A protein surface that mixes greasy side chains with charged and polar ones poses a chemical problem: a binder cannot cover the first kind without stripping water from the second. Our example is a dUTPase from Salasmaviridae, faced with a small helical binder.

The target sequence: MMKELFDLQREVDDIIETKIKTSFVRTLNERKVAFRVELSEFANEVGFFKYWKQSHKKDDFRIKDEWADCLAFLLSITLTKGHQDEITRRFENGFIKNLQIDIDQKYNQLTMNRLNDYINIEVAFLDLYGMGLKLGYSVDELNDAYRNKTKENIRRATEGY

The starting binder: EDEYYALIDALADAPDLSEEEIKAEVRAFLDAKGVDDDDYYYQFQDLLKLIFFYREYRRERRQ

In silico complex, binder last:
């Protein structure tokens, strides 16, 4: 499961590295910033913080699309830190939702995560998937959103245009 | 690194330990490692999150 996702993201990152004027590893801080930006866009689509609204129209496609962007940056950061094998091994059997923690709490914890060592990063994967599961999406649905978006991005990039 | 995962798995697989006993074991581990004051709080929270997650995950699989 996780190995395929890391392989896809590595392919994306390799393509990007051919197009930038610096080494990919030097973009780590920028990728951490981008991760937090995508987390905010995910929160906007879900609307869990919008206490002042009578209702918030949920768009499952847009929610999963923004979630997939979060996953892309987390996978990319993990690859740069060299922890992909540990993460793949730890999540061999999958994820479960933690019913005792609300999505707001998982979001806040994830935004404060330093994304530095393998323990931080394992916690980050648990929080990111945990939010998707709390929203009622399966792991397969979440991974398919990432897979489909990423394969299309690779296809367009290799067309050279 | 391996020591951290060994701790996580040992405590997750000990169903008879209370939450307070688990916290005490994590504190003892971090104290023995001499973890810097600046990192202590964050390592404590991350370790507890992983231990309680895998503890719950393994209970669900046994059902």
């Amino acid at each position: 499961m996780m190995k395929e996702l890391f392989d896809l993201q590595r392919e994306v990152d390799d393509i990007i590295e051919t197009k930038i004027k610096t080494s990919f590893v030097r973009t780590l801080n920028e990728r951490k910033v981008a991760f937090r930006v995508e987390l905010s866009e995910f929160a906007n689509e879900v609307g869990f913080f919008k206490y002042w609204k009578q209702s918030h129209k949920k768009d499952d496609f847009r929610i999963k699309d923004e979630w997939a962007d979060c996953l892309a940056f987390l996978l990319s950061i993990t690859l740069t830190k060299g922890h992909q094998d540990e993460i793949t091994r730890r999540f061999e059997n999958g994820f479960i939702k933690n019913l005792q923690i609300d999505i707001d709490q998982k979001y806040n914890q994830l935004t404060m995560n330093r994304l530095n060592d393998y323990i931080n990063i394992e916690v980050a994967f648990l929080d990111l998937y945990g939010m998707g599961l709390k929203l009622g999406y399966s792991v397969d649905e979440l991974n398919d959103a990432y897979r489909n978006k990423t394969k299309e991005n690779i296809r367009r990039a290799t067309e050279g245009y | 690194e391996d020591e951290y995962y060994a701790l996580i798995d040992a405590l997750a697989d000990a169903p008879d330990l209370s939450e307070e006993e688990i916290k005490a074991e994590v504190r003892a581990f971090l104290d023995a490692k001499g973890v810097d004051d600046d990192d202590y709080y964050y390592q404590f929270q991350d370790l507890l999150k992983l231990i309680f997650f895998y503890r719950e995950y393994r209970r669900e699989r046994r059902q």

Every structure and effect here is computational, with a prediction rather than an assay deciding each outcome. Each step mutates the baseline, the best design so far, beginning with one that the model cannot place reliably on the target. Below, residues numbered up to 63 belong to the binder, and higher numbers to the target.

Does predicted binding go up, go down or stay flat after Glu1→Arg, Leu50→Met, Phe53→Met and Arg61→Gln? Down. Flexible methionines replace a branched side chain and a ring in the third helix, but neither design has a dependable pose, so contacts cannot explain the drop.

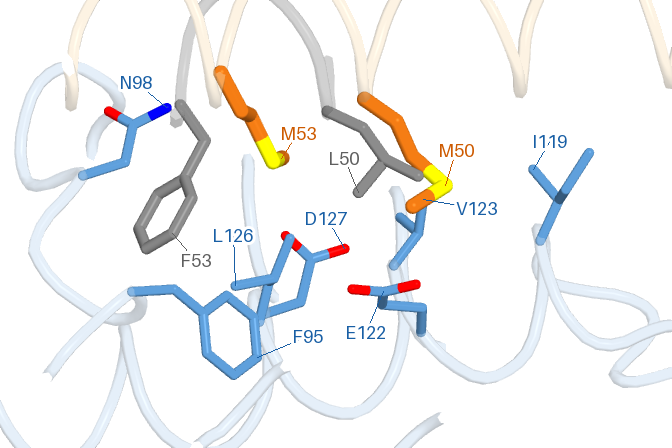
Leu50→Met and Phe53→Met near Phe95, Val123 and Leu126, with old side chains gray, new ones orange and target residues blue. In every panel, a dashed line is a polar contact in that particular model; the text follows the consensus of the predictions, so the two can differ.

Is the variant with Glu1→Arg and Tyr5→Phe likely to gain or lose affinity? Likely to lose it. The N-terminal side chain reverses its charge and the first helix gives up a hydroxyl, with the placement still too uncertain to say which matters.

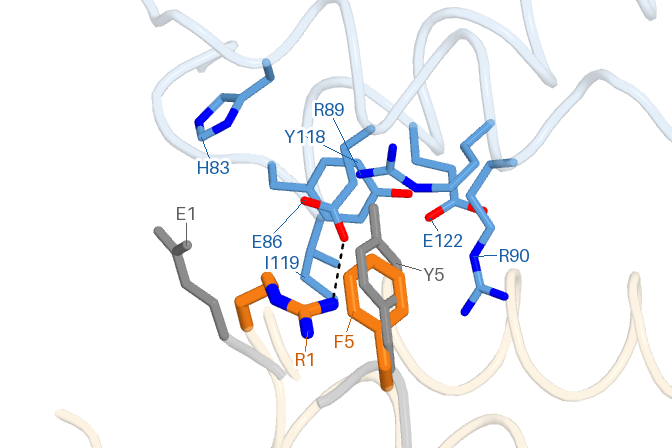
Tyr5→Phe and Glu1→Arg near the target's Glu86, Arg90, Tyr118 and Glu122.

If Tyr4→Trp, Glu56→Leu, Glu60→Met and Arg61→Tyr were the only differences from the baseline, would modelled binding remain the same? No, it would decrease. Trading charges in the third helix for greasier side chains yields no definite interface, and the cause of the loss is unclear.

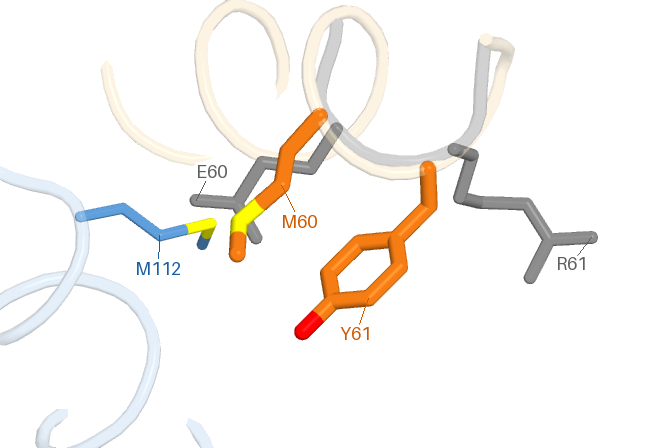
Arg61→Tyr and Glu60→Met with the target's Met112, the old binder overlaid on the new pose.

Up, down or flat: predicted binding after Glu1→Trp? Flat. A large ring at the N-terminus leaves the pose unresolved, and we keep the starting design.

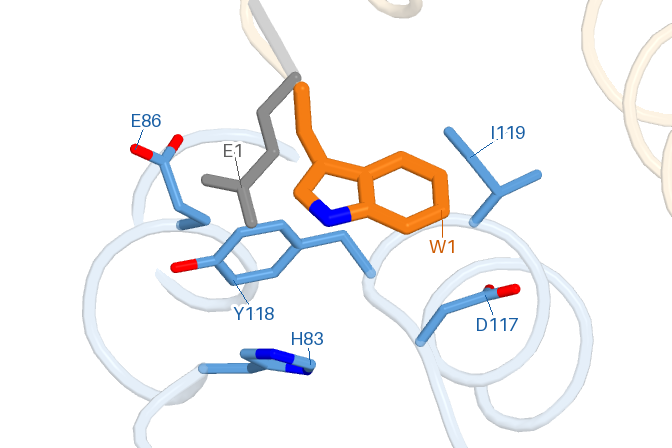
Glu1→Trp near the target's His83, Glu86 and Tyr118.

Should we expect Phe53→Tyr to gain or lose affinity? We expect a gain, and it becomes the baseline. The binder now settles into place, with Tyr53 resting against the target's Ile101 and Leu126 and hydrogen bonding to Asp127. Only a hydroxyl is new, so it probably supplies a directional anchor that a bare ring cannot.

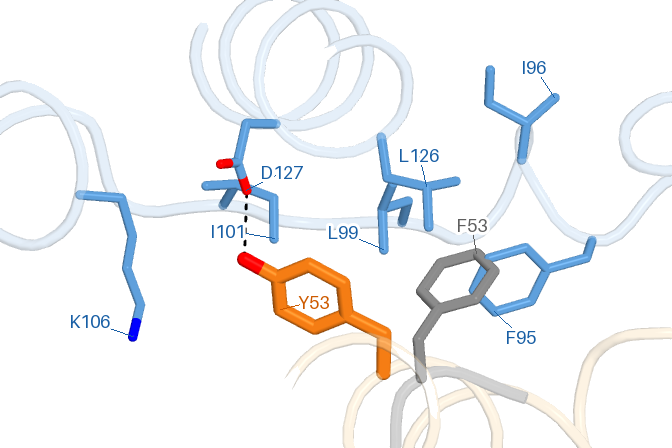
Phe53→Tyr among the target's Ile101, Leu126 and Asp127.

With Tyr4→Arg and Ala14→Ser as the only changes, would computed binding hold steady? No, it would increase, and both carry forward. In the first helix, Tyr4 leans on the target's Ile119. Arg4 keeps that contact, lies against and hydrogen bonds to Tyr118, and forms a salt bridge with Asp117. It is the likelier contributor, since loop position 14 makes no lasting contact, but the two are not separated.

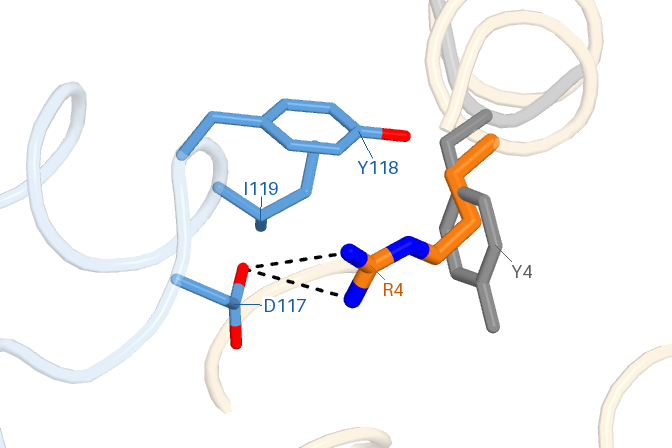
Tyr4→Arg beside the target's Asp117, Tyr118 and Ile119.

Which way does predicted binding move after Lys49→Tyr and Glu60→Leu? Up, and both join the baseline. Where Lys49 meets only the target's Val123, Tyr49 also reaches Ile101, Gln109 and Leu126 and hydrogen bonds to Asp127. Leu60 lies against Ile96, whereas the glutamate only grazes Asn98.

The neighbors adjust too. Tyr53 now sits against Ile96 and hydrogen bonds to its backbone, while Asp46 moves onto Val123, losing a bond to Asn120 but escaping the like charge of Asp117. The gain may reflect this whole rearrangement.

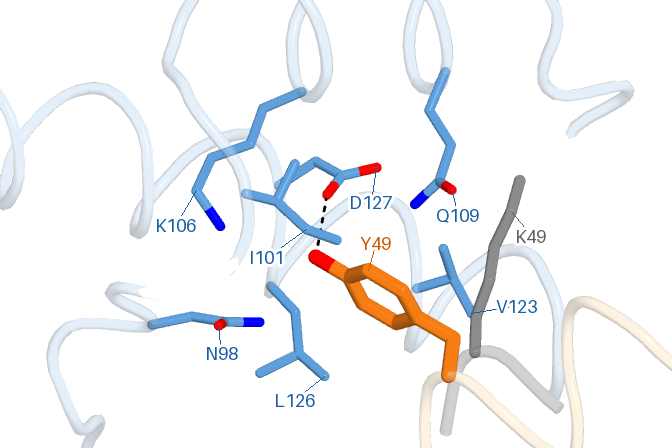
Lys49→Tyr among the target's Ile101, Gln109, Val123, Leu126 and Asp127.

Are Tyr49→Phe and Glu56→Leu likely to gain or lose affinity? Likely to lose a great deal. The model no longer places the binder reliably. Phenylalanine cannot hydrogen bond to the target's Asp127, a plausible cause, although replacing Glu56, which lies against Ile96, may also count.

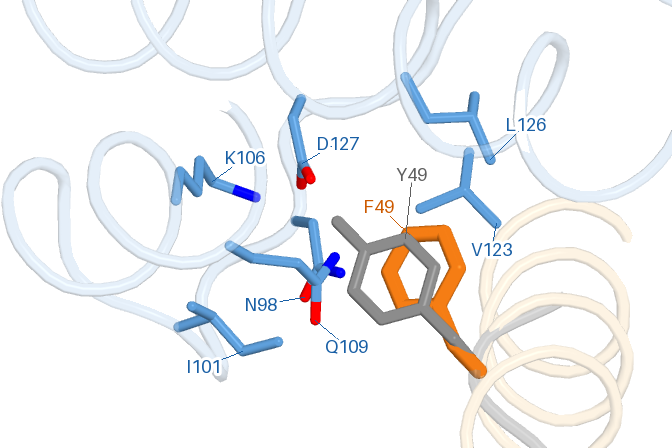
Tyr49→Phe near the target's Val123 and Asp127, overlaid on the earlier pose.

Would modelled binding stay the same with Leu50→His and Tyr54→Trp? No, it would fall sharply, and the pose becomes uncertain. In the baseline, Leu50 nestles among the target's Ile119, Glu122 and Val123, while Tyr54 lies along Arg90 and hydrogen bonds to Glu122. Added polarity at the first site or bulk at the second could spoil the fit.

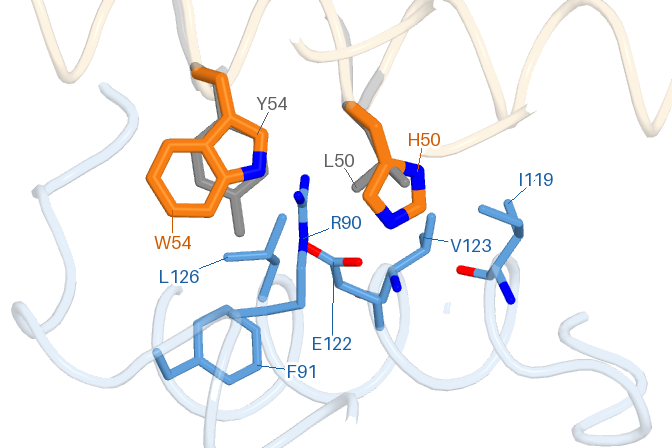
Leu50→His and Tyr54→Trp near the target's Arg90, Ile119 and Glu122, overlaid on the earlier pose.

Up, down or flat: predicted binding after Tyr53→His, Tyr54→Arg and Tyr57→Trp? Far down. His53 stays against the target's Ile96 and Leu126 but loses the backbone hydrogen bond. Arg54 forms a salt bridge with Glu122, yet brings positive charge close to Arg90. Trp57 spreads over the loop from Asn93 to Ile96 while giving up a bond to the Asn93 backbone. The new contacts apparently cannot repay these losses.

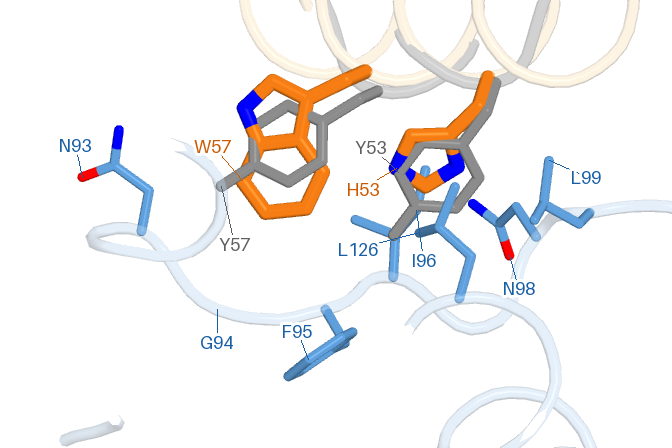
Tyr57→Trp and Tyr53→His beside the target's Asn93, Phe95, Ile96 and Leu126.

Is Leu50→His alone likely to gain or lose affinity? Likely to lose heavily, with no trustworthy pose left. This mutation is therefore enough to disrupt the modelled interface without Trp54. A flat, polar ring probably suits the greasy surface of the target's Ile119 and Val123 poorly.

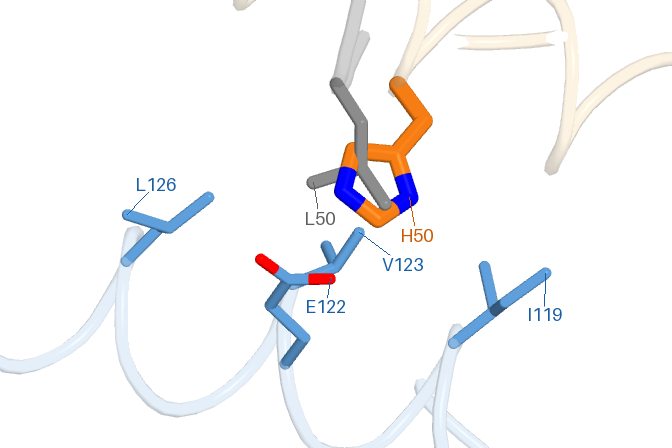
Leu50→His among the target's Ile119, Glu122, Val123 and Leu126.

If only Glu1→Met, Arg4→Val and Tyr42→Glu differed, would computed binding be unchanged? No, it would rise, and all three are kept. Tyr42 merely brushes the target's Arg114, whereas Glu42 forms a salt bridge with it. Val4 gives up arginine's polar bonds but still covers Tyr118 and Ile119, and Met1 has no stable partner. The new charge pair may outweigh the losses, which include Tyr5's bond to Glu122, though no variant isolates it.

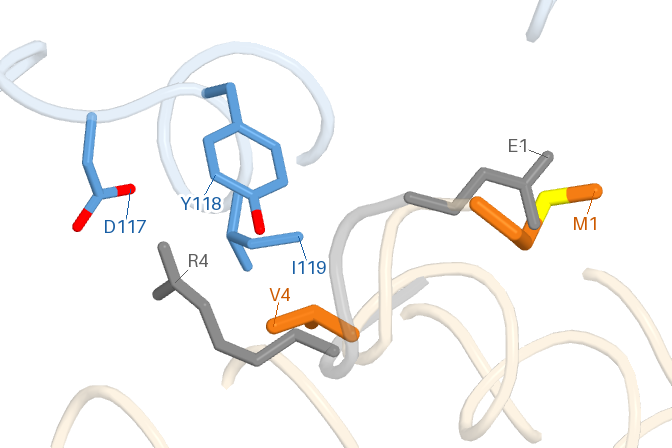
Arg4→Val and Glu1→Met near the target's Asp117, Tyr118 and Ile119.

Does predicted binding rise, fall or hold after Val4→Trp and Tyr53→Met? It falls steeply. Met53 touches the target's Leu99 instead of Ile96, Asn98 and Leu126, and its side chain cannot supply tyrosine's hydrogen bond. Trp4 keeps Ile119 but loses Tyr118, and Leu60 leaves Ile96. A weakened hold on the target's loop is a reasonable reading.

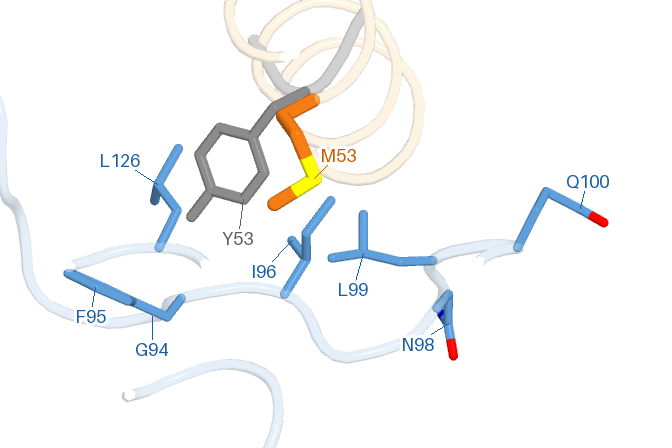
Tyr53→Met near the target's Ile96, Asn98, Leu99 and Leu126.

Should Leu50→His, Tyr53→Leu, Glu56→Asp and Arg61→Leu be expected to gain or lose affinity? To lose much of it, along with a defined pose. Tyr53 and Arg61 give up hydrogen bonds to the target's backbone at Ile96 and Asn93, respectively. His50 is already damaging alone, so we learn little about the others.

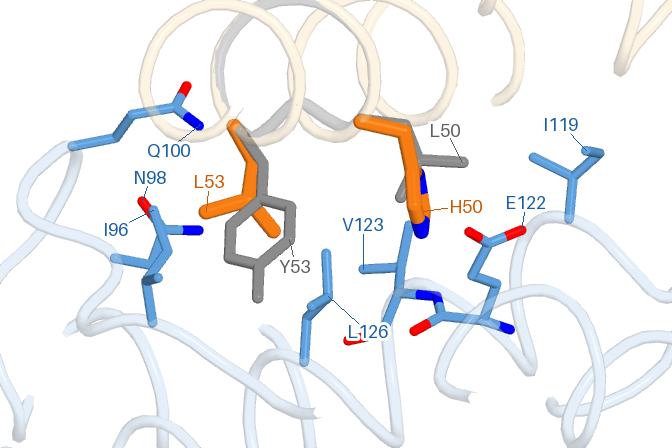
Tyr53→Leu and Leu50→His near the target's Ile96, Val123 and Leu126, overlaid on the earlier pose.

Would modelled binding remain the same with Phe52→Lys and Tyr57→Phe? Yes, roughly, and the baseline stays. Lys52 lies along the target's Gln100, which phenylalanine hardly reaches. Phe57 loses the bond to the Asn93 backbone but rests against Asn93 and Phe95 as well as Ile96. This hydroxyl appears dispensable, unless the added contacts compensate.

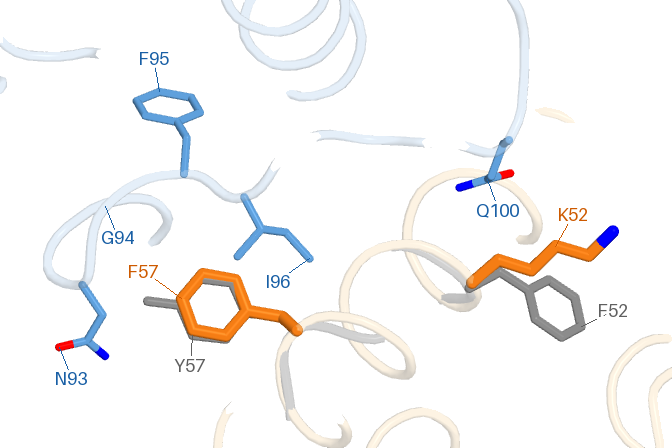
Tyr57→Phe and Phe52→Lys beside the target's Asn93, Phe95, Ile96 and Gln100.

Up, down or flat: predicted binding after Glu42→Ala and Tyr49→His? Down by a wide margin. Ala42 forfeits the salt bridge to the target's Arg114. His49 hydrogen bonds to Gln109 and keeps Val123, but loses tyrosine's contacts with Asn98, Gln100, Ile101, Leu126 and Asp127. The shorter ring seems unable to span the site, though either mutation could drive the drop.

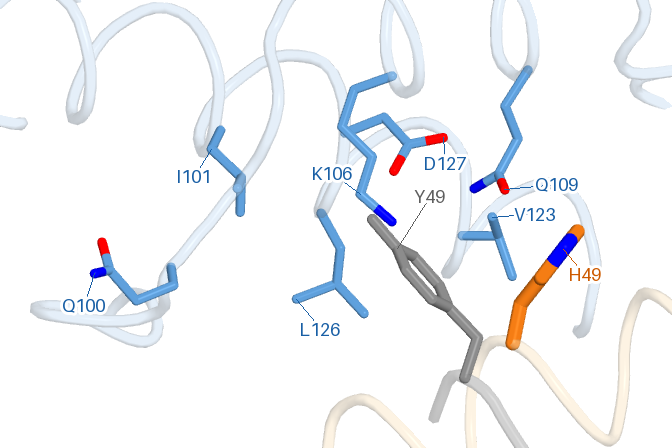
Tyr49→His among the target's Ile101, Gln109, Val123 and Asp127.

Is the variant with Asp36→Pro, Asp46→Asn, Tyr57→Val and Arg61→Glu likely to gain or lose affinity? Likely to gain, and it becomes the baseline. Asn46 keeps aspartate's contact with the target's Val123 and adds a hydrogen bond to Asn120; a neutral amide may be easier to bury here than a charge. Val57 still meets Ile96, and loop residue Pro36 makes no persistent contact. Positions 57 and 61 both lose their bonds to the Asn93 backbone, so those look inessential. The credit belongs to the group.

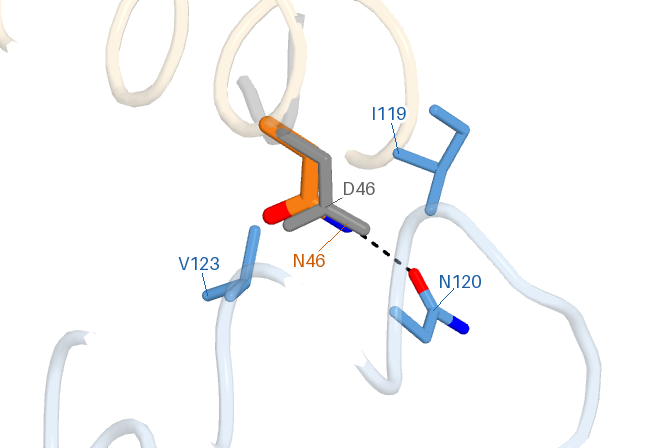
Asp46→Asn beside the target's Ile119, Asn120 and Val123.

With just Val4→Gln, Glu19→Asp and Asp37→Pro, would computed binding stay level? Yes, about level, so the baseline is retained. Gln4 preserves the contact with the target's Ile119 and adds a hydrogen bond to Tyr118, perhaps too exposed to be worth much. Positions 19 and 37 have no regular partner on the target.

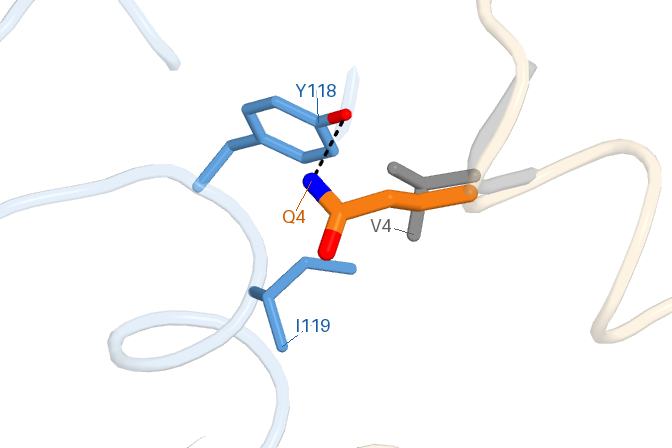
Val4→Gln beside the target's Tyr118 and Ile119.

Where does predicted binding go after Tyr49→Ala, Phe52→Leu, Tyr53→Thr and Glu61→Leu? Far down, and the binder's placement becomes unreliable. Phe52 and Glu61 only skim the target, so the likelier cause is losing both tyrosines, with their cover of Leu126 and their bonds to Asp127 and the Ile96 backbone.

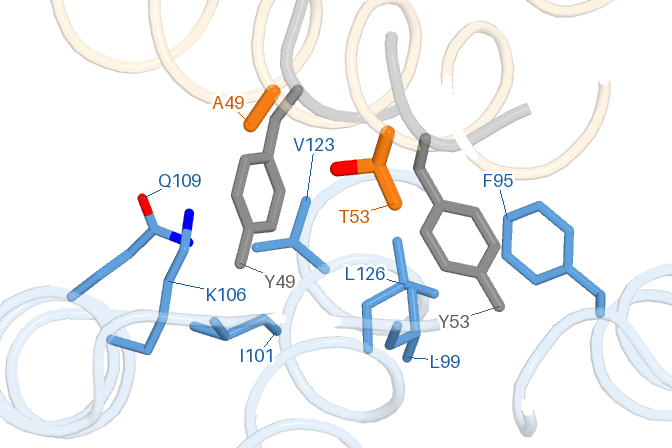
Tyr49→Ala and Tyr53→Thr near the target's Ile101, Val123 and Leu126.

The best design overall is the baseline established by Asp36→Pro, Asp46→Asn, Tyr57→Val and Arg61→Glu. It has a confidently modelled interface and far better predicted binding than the start.

Its sequence: MDEVYALIDALADSPDLSEEEIKAEVRAFLDAKGVPDDDYYEQFQNLLYLIFYYREVRRLERQ

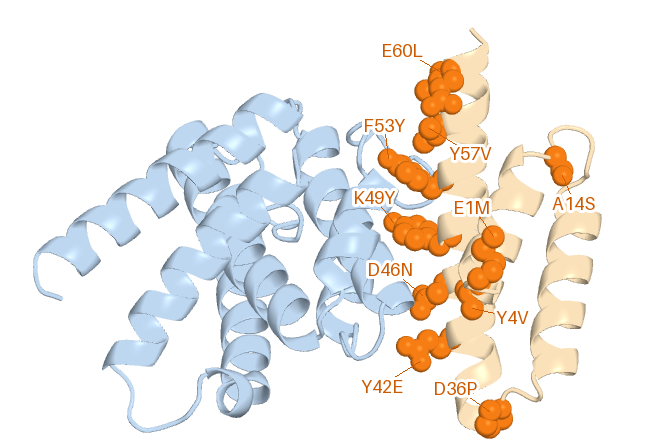
The whole final complex, with the target pale blue, the binder pale orange and side chains that differ from the start as orange spheres.

For this target, the predictions favor a hydrophobic center edged with matched polar groups, supplied mostly by the binder's third helix. They favor leucine at 50 against the target's Ile119, Val123 and Leu126, flanked by tyrosines at 49 and 53 that bond to Asp127 and the Ile96 backbone. Tyr54 lies between Arg90 and Glu122, helped by Tyr5 from the first helix, though neither is tested alone.

Around the edge, the favored design offers acids to the target's arginines, Asp39 and Glu42 to Arg114 and Asp9 to Arg90, and a neutral amide at 46 to Asn120. Positions 4 and 57 appear more forgiving, with valine enough to meet Ile119 and Ile96. The clearest thing to avoid is histidine at 50. With less certainty, because the mutations come in groups, the predictions also disfavor replacing the tyrosine at 49 or 53, or putting positive charge at 54 beside the target's Arg90.